# Minibinder design against a Pseudomonas aeruginosa Lar family protein

The surface covered by the starting binder on this Lar family restriction alleviation protein comprised an exposed strand, a largely hydrophobic helical face near the C terminus, and part of the N-terminal region. The binder had 82 residues, folded into a leading loop, a short strand and two helices.

Target sequence: MAEELKPCPFCGCSMRLESNRDWHRIVGDHALECAFTDSETMVVPATKEQRDIAVSDWNTRAVPADHVVVPREVLERLYSSDTATALMAAAELRAQLNP

Starting binder sequence: GPPELLEDTENYVVLSPILQDLIEMIAIYLKSMQRLEERRAAGGGGRVEEELEFVRREHRKLLRKFRRAHRRYLRERRRRRS

This is the structural model for those sequences.
């Protein structure tokens, strides 16, 4: 069954899931002015768990409407090479984006 | 909502809607990496090392895109003020 994906929040193009044995990709034909115009896609390994993460999180992410102010120290931790540290920072930022 | 057109300060950063969406996408990759790292710690299996390197590479590309978008935003803010 095909997964229904929300359109791109910036340009409104349809998004689709493409798959092969190596990866799943969330792709769309973005408008020229879109922030994602250079074919950047969400690409995850070809497992059910990874597909479910990508699709679910794509569909549940906040749609930004305005500017938000966040602490610089939290943003700096997003760049950490330690995945757990960066993931906690992302969670803190997302809580401020969607309180 | 937050005040419009706030400037970055020593302790705070202003995130445009584009920057916010990039953070959401970064979070997706970090969750993907976390799950692969958990599989590796549990003994691995299949191509976990290749998959992890794949996702890490895509994550680094997105971080670079975020940094560029942030610097571009700051330059545009300065031009509007002058």
């Amino acid at each position: 069954m095909a997964e229904e994906l929300k359109p791109c929040p910036f340009c409104g193009c349809s998004m689709r899931l493409e798959s092969n044995r190596d990866w799943h990709r969330i792709v769309g034909d973005h408008a020229l002015e879109c922030a994602f115009t250079d074919s950047e896609t969400m690409v995850v390994p070809a497992t059910k768990e990874q597909r479910d993460i990508a699709v679910s999180d794509w569909n549940t992410r906040a749609v930004p409407a305005d500017h938000v102010v966040v602490p610089r120290e939290v943003l700096e931790r997003l760049y950490s090479s330690d995945t757990a540290t960066a993931l906690m920072a992302a969670a803190e930022l997302r809580a401020q984006l969607n309180p | 909502g937050p005040p419009e057109l706030l400037e970055d300060t020593e302790n705070y950063v202003v995130l445009s809607p584009i920057l916010q969406d990039l953070i959401e996408m970064i979070a997706i990759y970090l969750k993907s990496m976390q799950r692969l790292e958990e599989r590796r710690a549990a003994g691995g299996g299949g191509r976990v090392e290749e998959e992890l390197e794949f996702v890490r590479r895509e994550h680094r590309k997105l971080l670079r895109k975020f940094r560029r978008a942030h610097r571009r935003y700051l330059r545009e803010r300065r031009r509007r003020r002058s």

The binder's strand paired with the target's V68 and V70. Its first helix lay against target L78, L87 and L93 and also reached F36, M42 and I53, while its second helix met target Y79. All structures and effects described here were computed by comparing predicted complexes, and none was measured. Each candidate was made by mutating the best design so far and was then compared with it.

## The first helix and adjoining strand

The first candidate changed D to L at position 21, R to N at 39 and K to H at 65. D21 had formed a salt bridge with target R61 and touched F10 and F36, R39 had grazed target T47 and E49, and K65 had contacted target A35 and E40. With these mutations, predicted binding was essentially unchanged, and they were not kept. L21 lay against target P9, F10 and P64, so new hydrophobic contact may have offset the lost salt bridge.

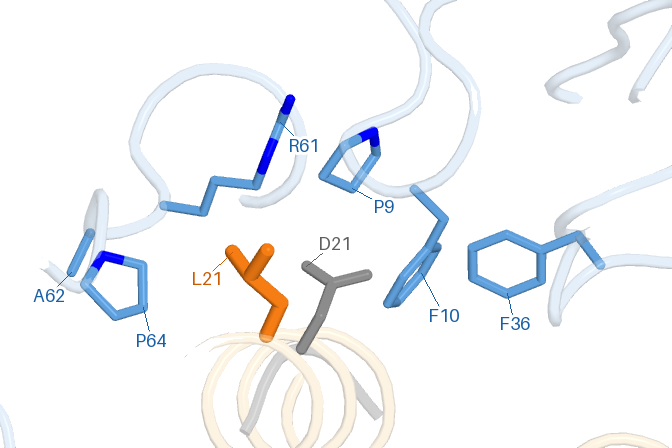
D to L at position 21 near target P9, F10, R61 and P64, with the old side chain gray, the new one orange and target residues blue. Throughout, dashed lines are the polar contacts of just the one model drawn; a bond that most other predictions lack is treated as absent in the text.

Next came P to L at position 2, V to W at 13 and S to V at 32. P2 had brushed target V69, V13 had paired with target V70 and rested on R72 and L75, and S32 had hydrogen-bonded to target Q50. The computed effect was unfavorable. W13 kept the same partners and L2 reached target F36 and W58, but V32 made no steady contact. Losing the polar link may have contributed.

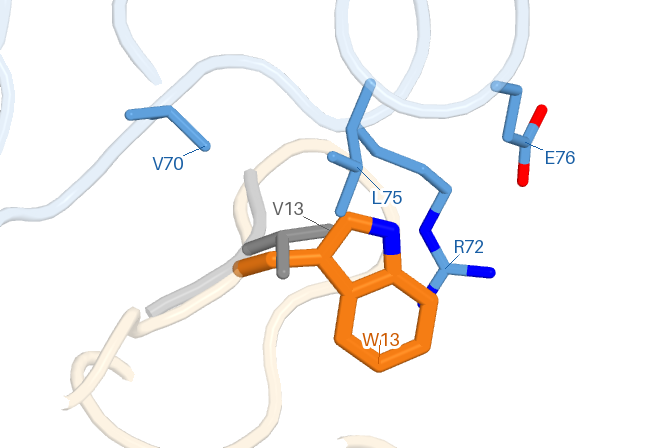
V to W at position 13, beside target V70, R72 and L75.

The binder was then altered by L to S at position 30, where leucine had sat against target A86 and L87. Its predicted grip loosened. Serine retained only L87, and was probably too small and polar to cover this nonpolar patch.

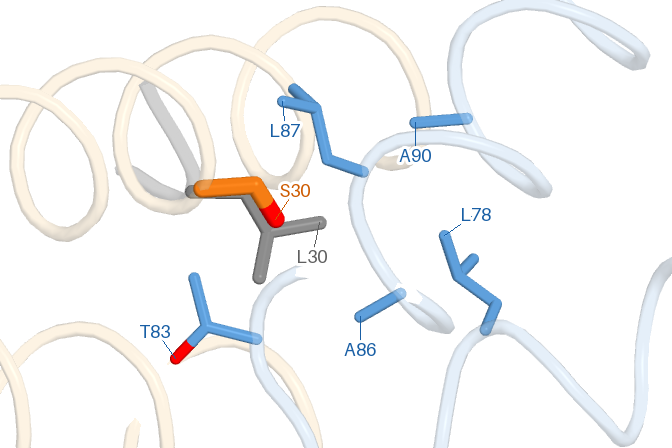
L to S at position 30, facing target A86 and L87.

Another candidate combined L to N at position 15, K to N at 31 and R to F at 47. L15 had paired with target V68 and leaned on V70, while K31 and R47 had formed salt bridges with target D57 and D22, respectively. Against the best design so far, it was predicted to lose by a wide margin. The binder shifted, both salt bridges disappeared, and its backbone bonds to target V68 and V70 broke. Disrupted strand pairing was a plausible cause, though no single mutation could be blamed.

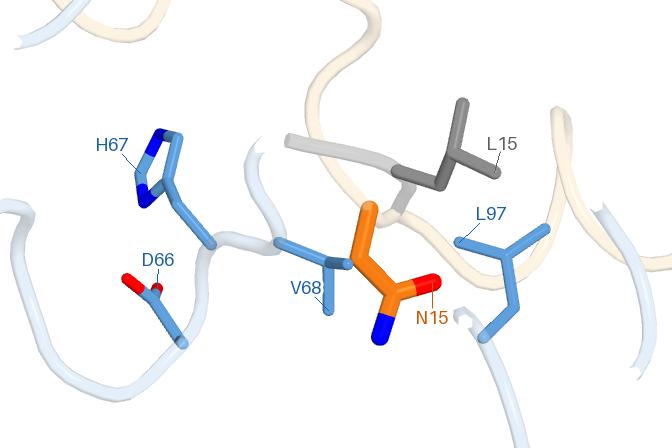
L to N at position 15, near target V68 and L97.

R to E at position 35 replaced an arginine that had touched target I53 and formed a salt bridge with E49. Modelled binding improved, and this became the best design so far. E35 had no steady partner, but the binder settled differently: its T9 and Y12 gained target F10, while its I18 left F10 and A35. Reversing the charge near acidic E49 may have favored this arrangement, although the contacts did not directly explain the gain.

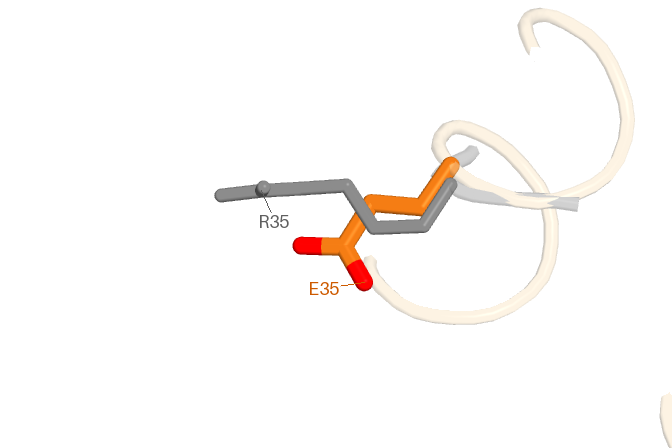
R to E at position 35, with no target residue close enough to be drawn.

## Around the target's strand and C-terminal helix

Q to R at position 20 replaced a glutamine that had hydrogen-bonded to the backbone of target D66 and lain against V68 and L97. The predicted effect on binding was unfavorable. Arginine bonded instead to target N98 and the L97 backbone. Glutamine's length probably suited it to bridging the target's strand region and helix, a link the new bonds did not replace.

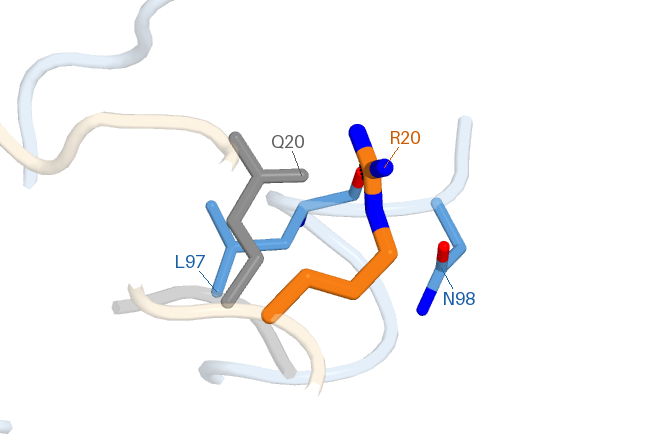
Q to R at position 20, beside target L97 and N98.

The next candidate carried V to I at position 13, E to Q at 24 and Q to K at 34. V13 had rested on target R72 and L75, E24 had formed a salt bridge with target R94, and Q34 had touched target L87. The modelled hold on the target weakened. I13 and K34 kept their partners, but the binder moved and Q24 turned toward target R61, A62 and L97. The missing charge pair was one possible reason.

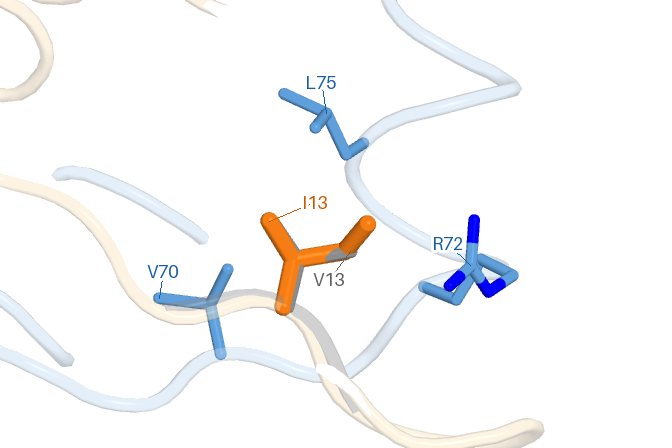
V to I at position 13, against target V70, R72 and L75.

P to K at position 3, Y to F at 12 and V to N at 13 were tried together. P3 had contacted target R61, Y12 had lain among target F10, E33, C34, V69 and P71, and V13 had covered target R72 and L75. This candidate likely lost on predicted binding. Strand pairing survived, but K3 brought a positive charge close to target R61 and N13 set a polar amide against target L75. Either could have been costly.

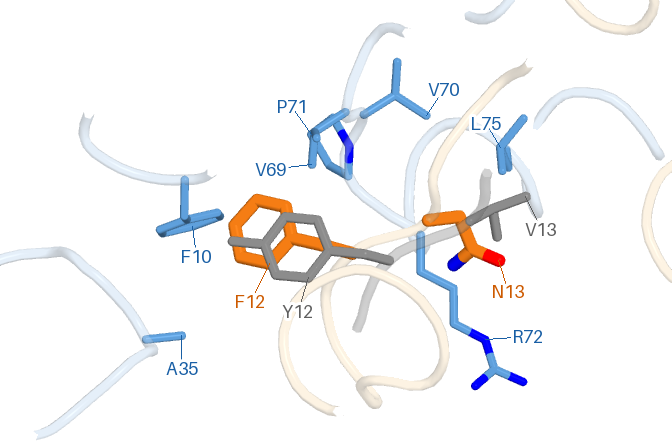
Y to F at position 12 and V to N at 13, near target F10, V69, R72 and L75.

L to R at position 30 again replaced the leucine on target A86 and L87. With this mutation, predicted binding was greatly weakened. Arginine bonded to the backbone of target S80 but lost L87, and binder E37 came away from target T83. Taken with serine, this suggested that the site preferred a medium-sized hydrophobic side chain.

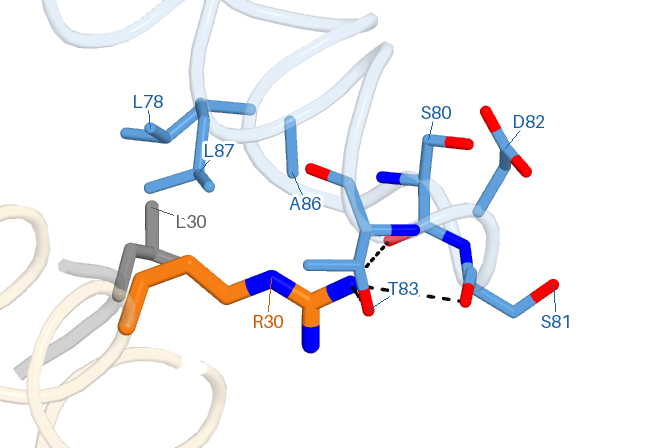
L to R at position 30, near target S80, A86 and L87.

## The margins of the interface

R to K at position 67 changed a residue that had rested on target Y79. The computed effect was neutral, so arginine stayed. Lysine made the same contact, presumably because both side chains offered a long aliphatic stem to the ring.

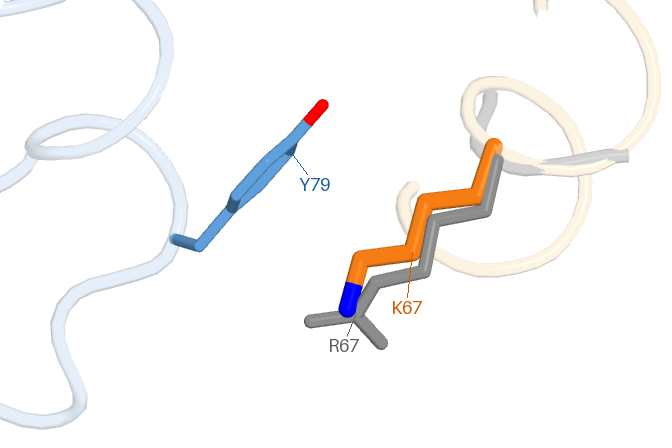
R to K at position 67, beside target Y79.

The binder was next altered by S to P at position 16, a loop residue touching target H67. Its predicted grip stayed about as it was, and the mutation was not adopted. Proline also touched H67, and its rigid ring apparently fitted this turn between the binder's strand and helix.

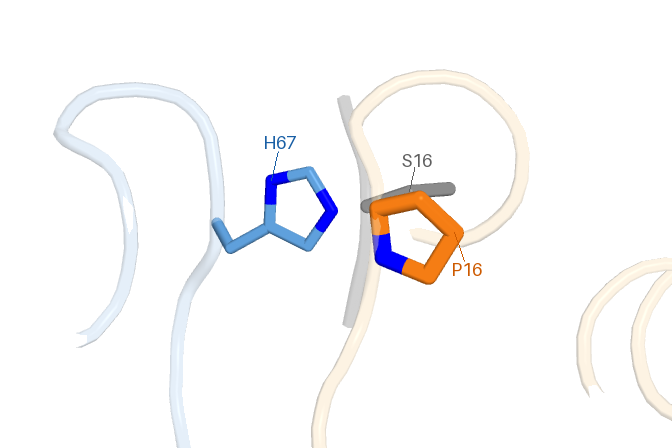
S to P at position 16, beside target H67.

A further candidate combined T to H at position 9, A to Y at 27 and R to E at 67. T9 had touched target F10 and A35 and made a backbone bond to R72, A27 had only skimmed target L87, A90 and R94, and R67 had rested on target Y79. It was predicted to win on binding, and all three mutations were carried forward. H9 kept the same partners, E67 hardly reached Y79, and Y27 spread across target L87, A90, A91 and R94. A large ring filling space above the target's small alanines was an attractive explanation, but Y27 was never tested alone.

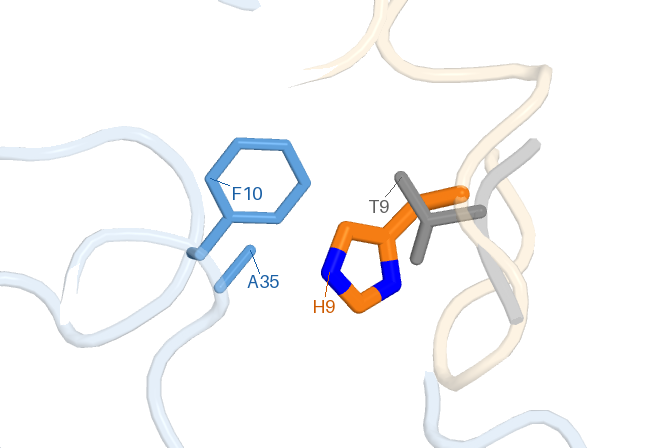
T to H at position 9, beside target F10 and A35.

L to F at position 22 changed a residue that by then had no steady contact with the target. Modelled binding was essentially unaffected, and leucine was retained. Phenylalanine found no partner either, so its extra surface probably had nothing to contribute.

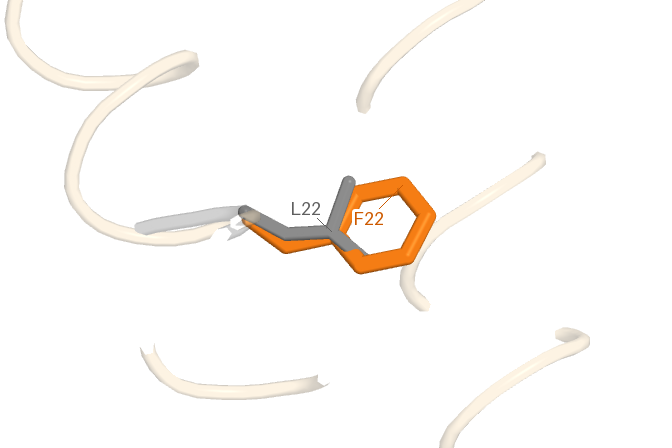
L to F at position 22, with no target residue close enough to be drawn.

## The paired strand and the hydrophobic face

L to F at position 15 replaced the leucine that had paired with target V68 and leaned on V70. The predicted effect was strongly unfavorable. Phenylalanine kept the backbone pairing and added side-chain contact with target V68, L75 and L93, yet binder Q20 lost its bond to target D66. The ring may have crowded a space sized for leucine, showing that more contact need not mean a better fit.

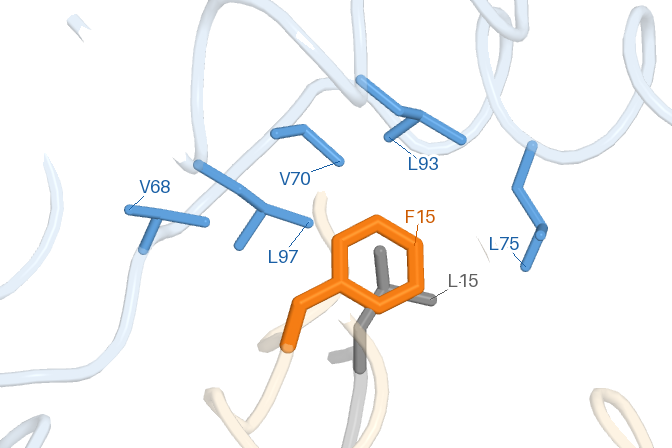
L to F at position 15, among target V68, V70, L75 and L93.

The binder was then altered by I to E at position 26, L to I at 30 and M to S at 33. I26 had sat on target L78, L30 on target A86 and L87, and M33 had just reached target T83. Its predicted grip loosened sharply. I30 and S33 kept similar contacts, whereas E26 largely withdrew from L78. A carboxylate at a hydrophobic site was the likeliest culprit, though it was not isolated.

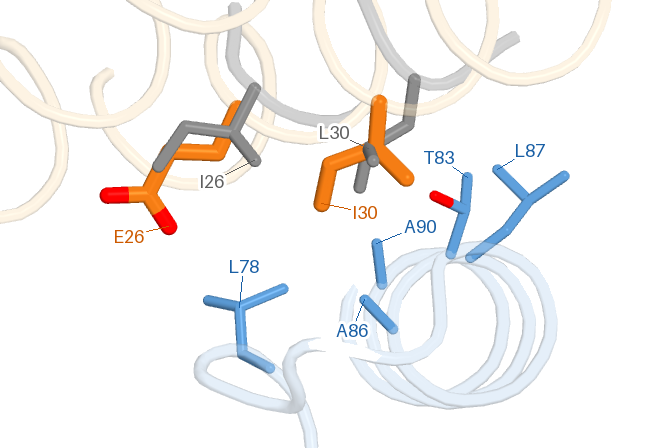
L to I at position 30 and I to E at 26, facing target L78, A86 and L87.

Y to N at position 12, P to Q at 17 and Q to F at 34 followed. Y12 had contacted target F10, V69 and R72, P17 had lain on target D66 and H67, and Q34 had touched target L87. Against the best design so far, this candidate likely lost on modelled binding. F34 added target A84, but N12 kept only V69, and as the binder shifted its L6 left target P9, F10 and V63. Removing the aromatic ring may have unsettled the leading loop.

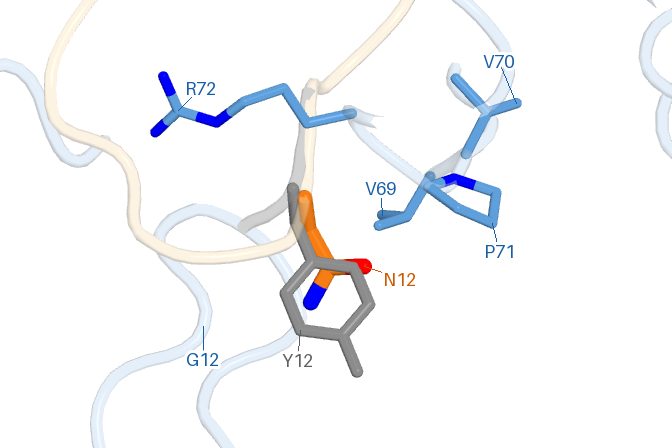
Y to N at position 12, near target V69, P71 and R72.

Another candidate carried V to M at position 13, I to V at 26 and L to I at 63. The old residues had rested on target R72 and L75, on L78, and on Y79, respectively. With these mutations, computed binding weakened. All those partners were retained, so the contacts did not explain the result.

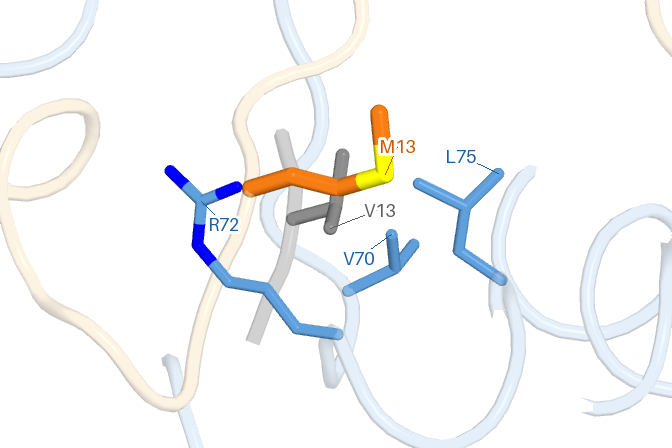
V to M at position 13, against target V70, R72 and L75.

L to I at position 6, V to A at 13 and Q to N at 20 were also combined. L6 had touched target P9, F10 and V63, V13 had covered target R72 and L75, and Q20 had linked target D66, V68 and L97. The predicted effect was unfavorable. I6 traded target F10 for V69, A13 kept only its backbone pairing, and N20 bonded to target N98 in place of its former partners. The shorter side chains probably left the interface less well filled.

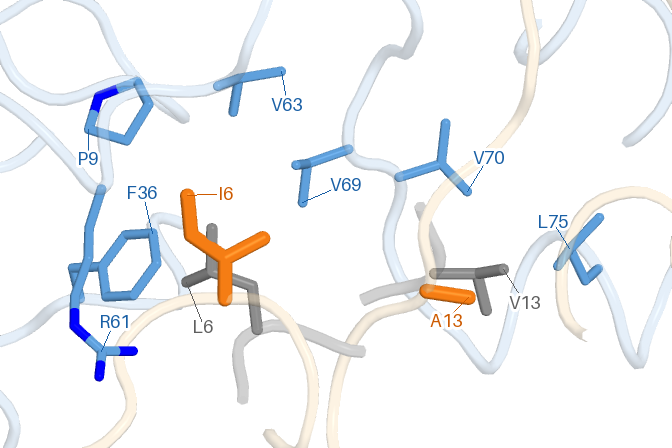
L to I at position 6 and V to A at 13, near target P9, V63, V70 and L75.

## The interface as a whole

The best design overall carried T to H at position 9, A to Y at 27, R to E at 35 and R to E at 67. Its interface was confidently modelled, and its predicted binding was far better than that of the starting binder.

Final binder sequence: GPPELLEDHENYVVLSPILQDLIEMIYIYLKSMQELEERRAAGGGGRVEEELEFVRREHRKLLRKFERAHRRYLRERRRRRS

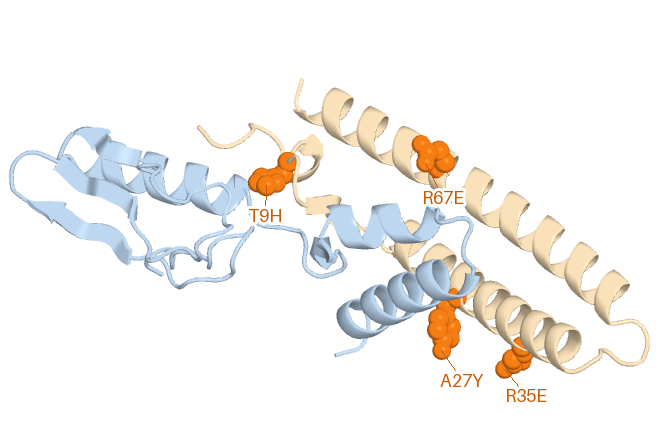
The final complex, with the target pale blue, the binder pale orange and side chains that differ from the start shown as orange spheres.

The predictions favored a binder strand paired with target V68 and V70, with leucine rather than a bulky ring at position 15. Valine at 13 and tyrosine at 12 also belonged to the favored design, although their replacements were only tried alongside other mutations. On the binder's first helix, the predictions favored glutamine at 20 reaching the target's D66 backbone, and leucine at 30 on target A86 and L87. More tentatively, they supported an acid at 24 for target R94, isoleucine at 26 for target L78, and an aromatic ring at 27 over target A90 and A91. Binder positions 16, 22 and 67 tolerated change, and glutamate was preferred at 35 despite making no steady contact. The changes to avoid, by these predictions, were those that broke the strand pairing, overfilled position 15, drew position 20 away from the target's strand, or placed polar or charged side chains on the target's hydrophobic face.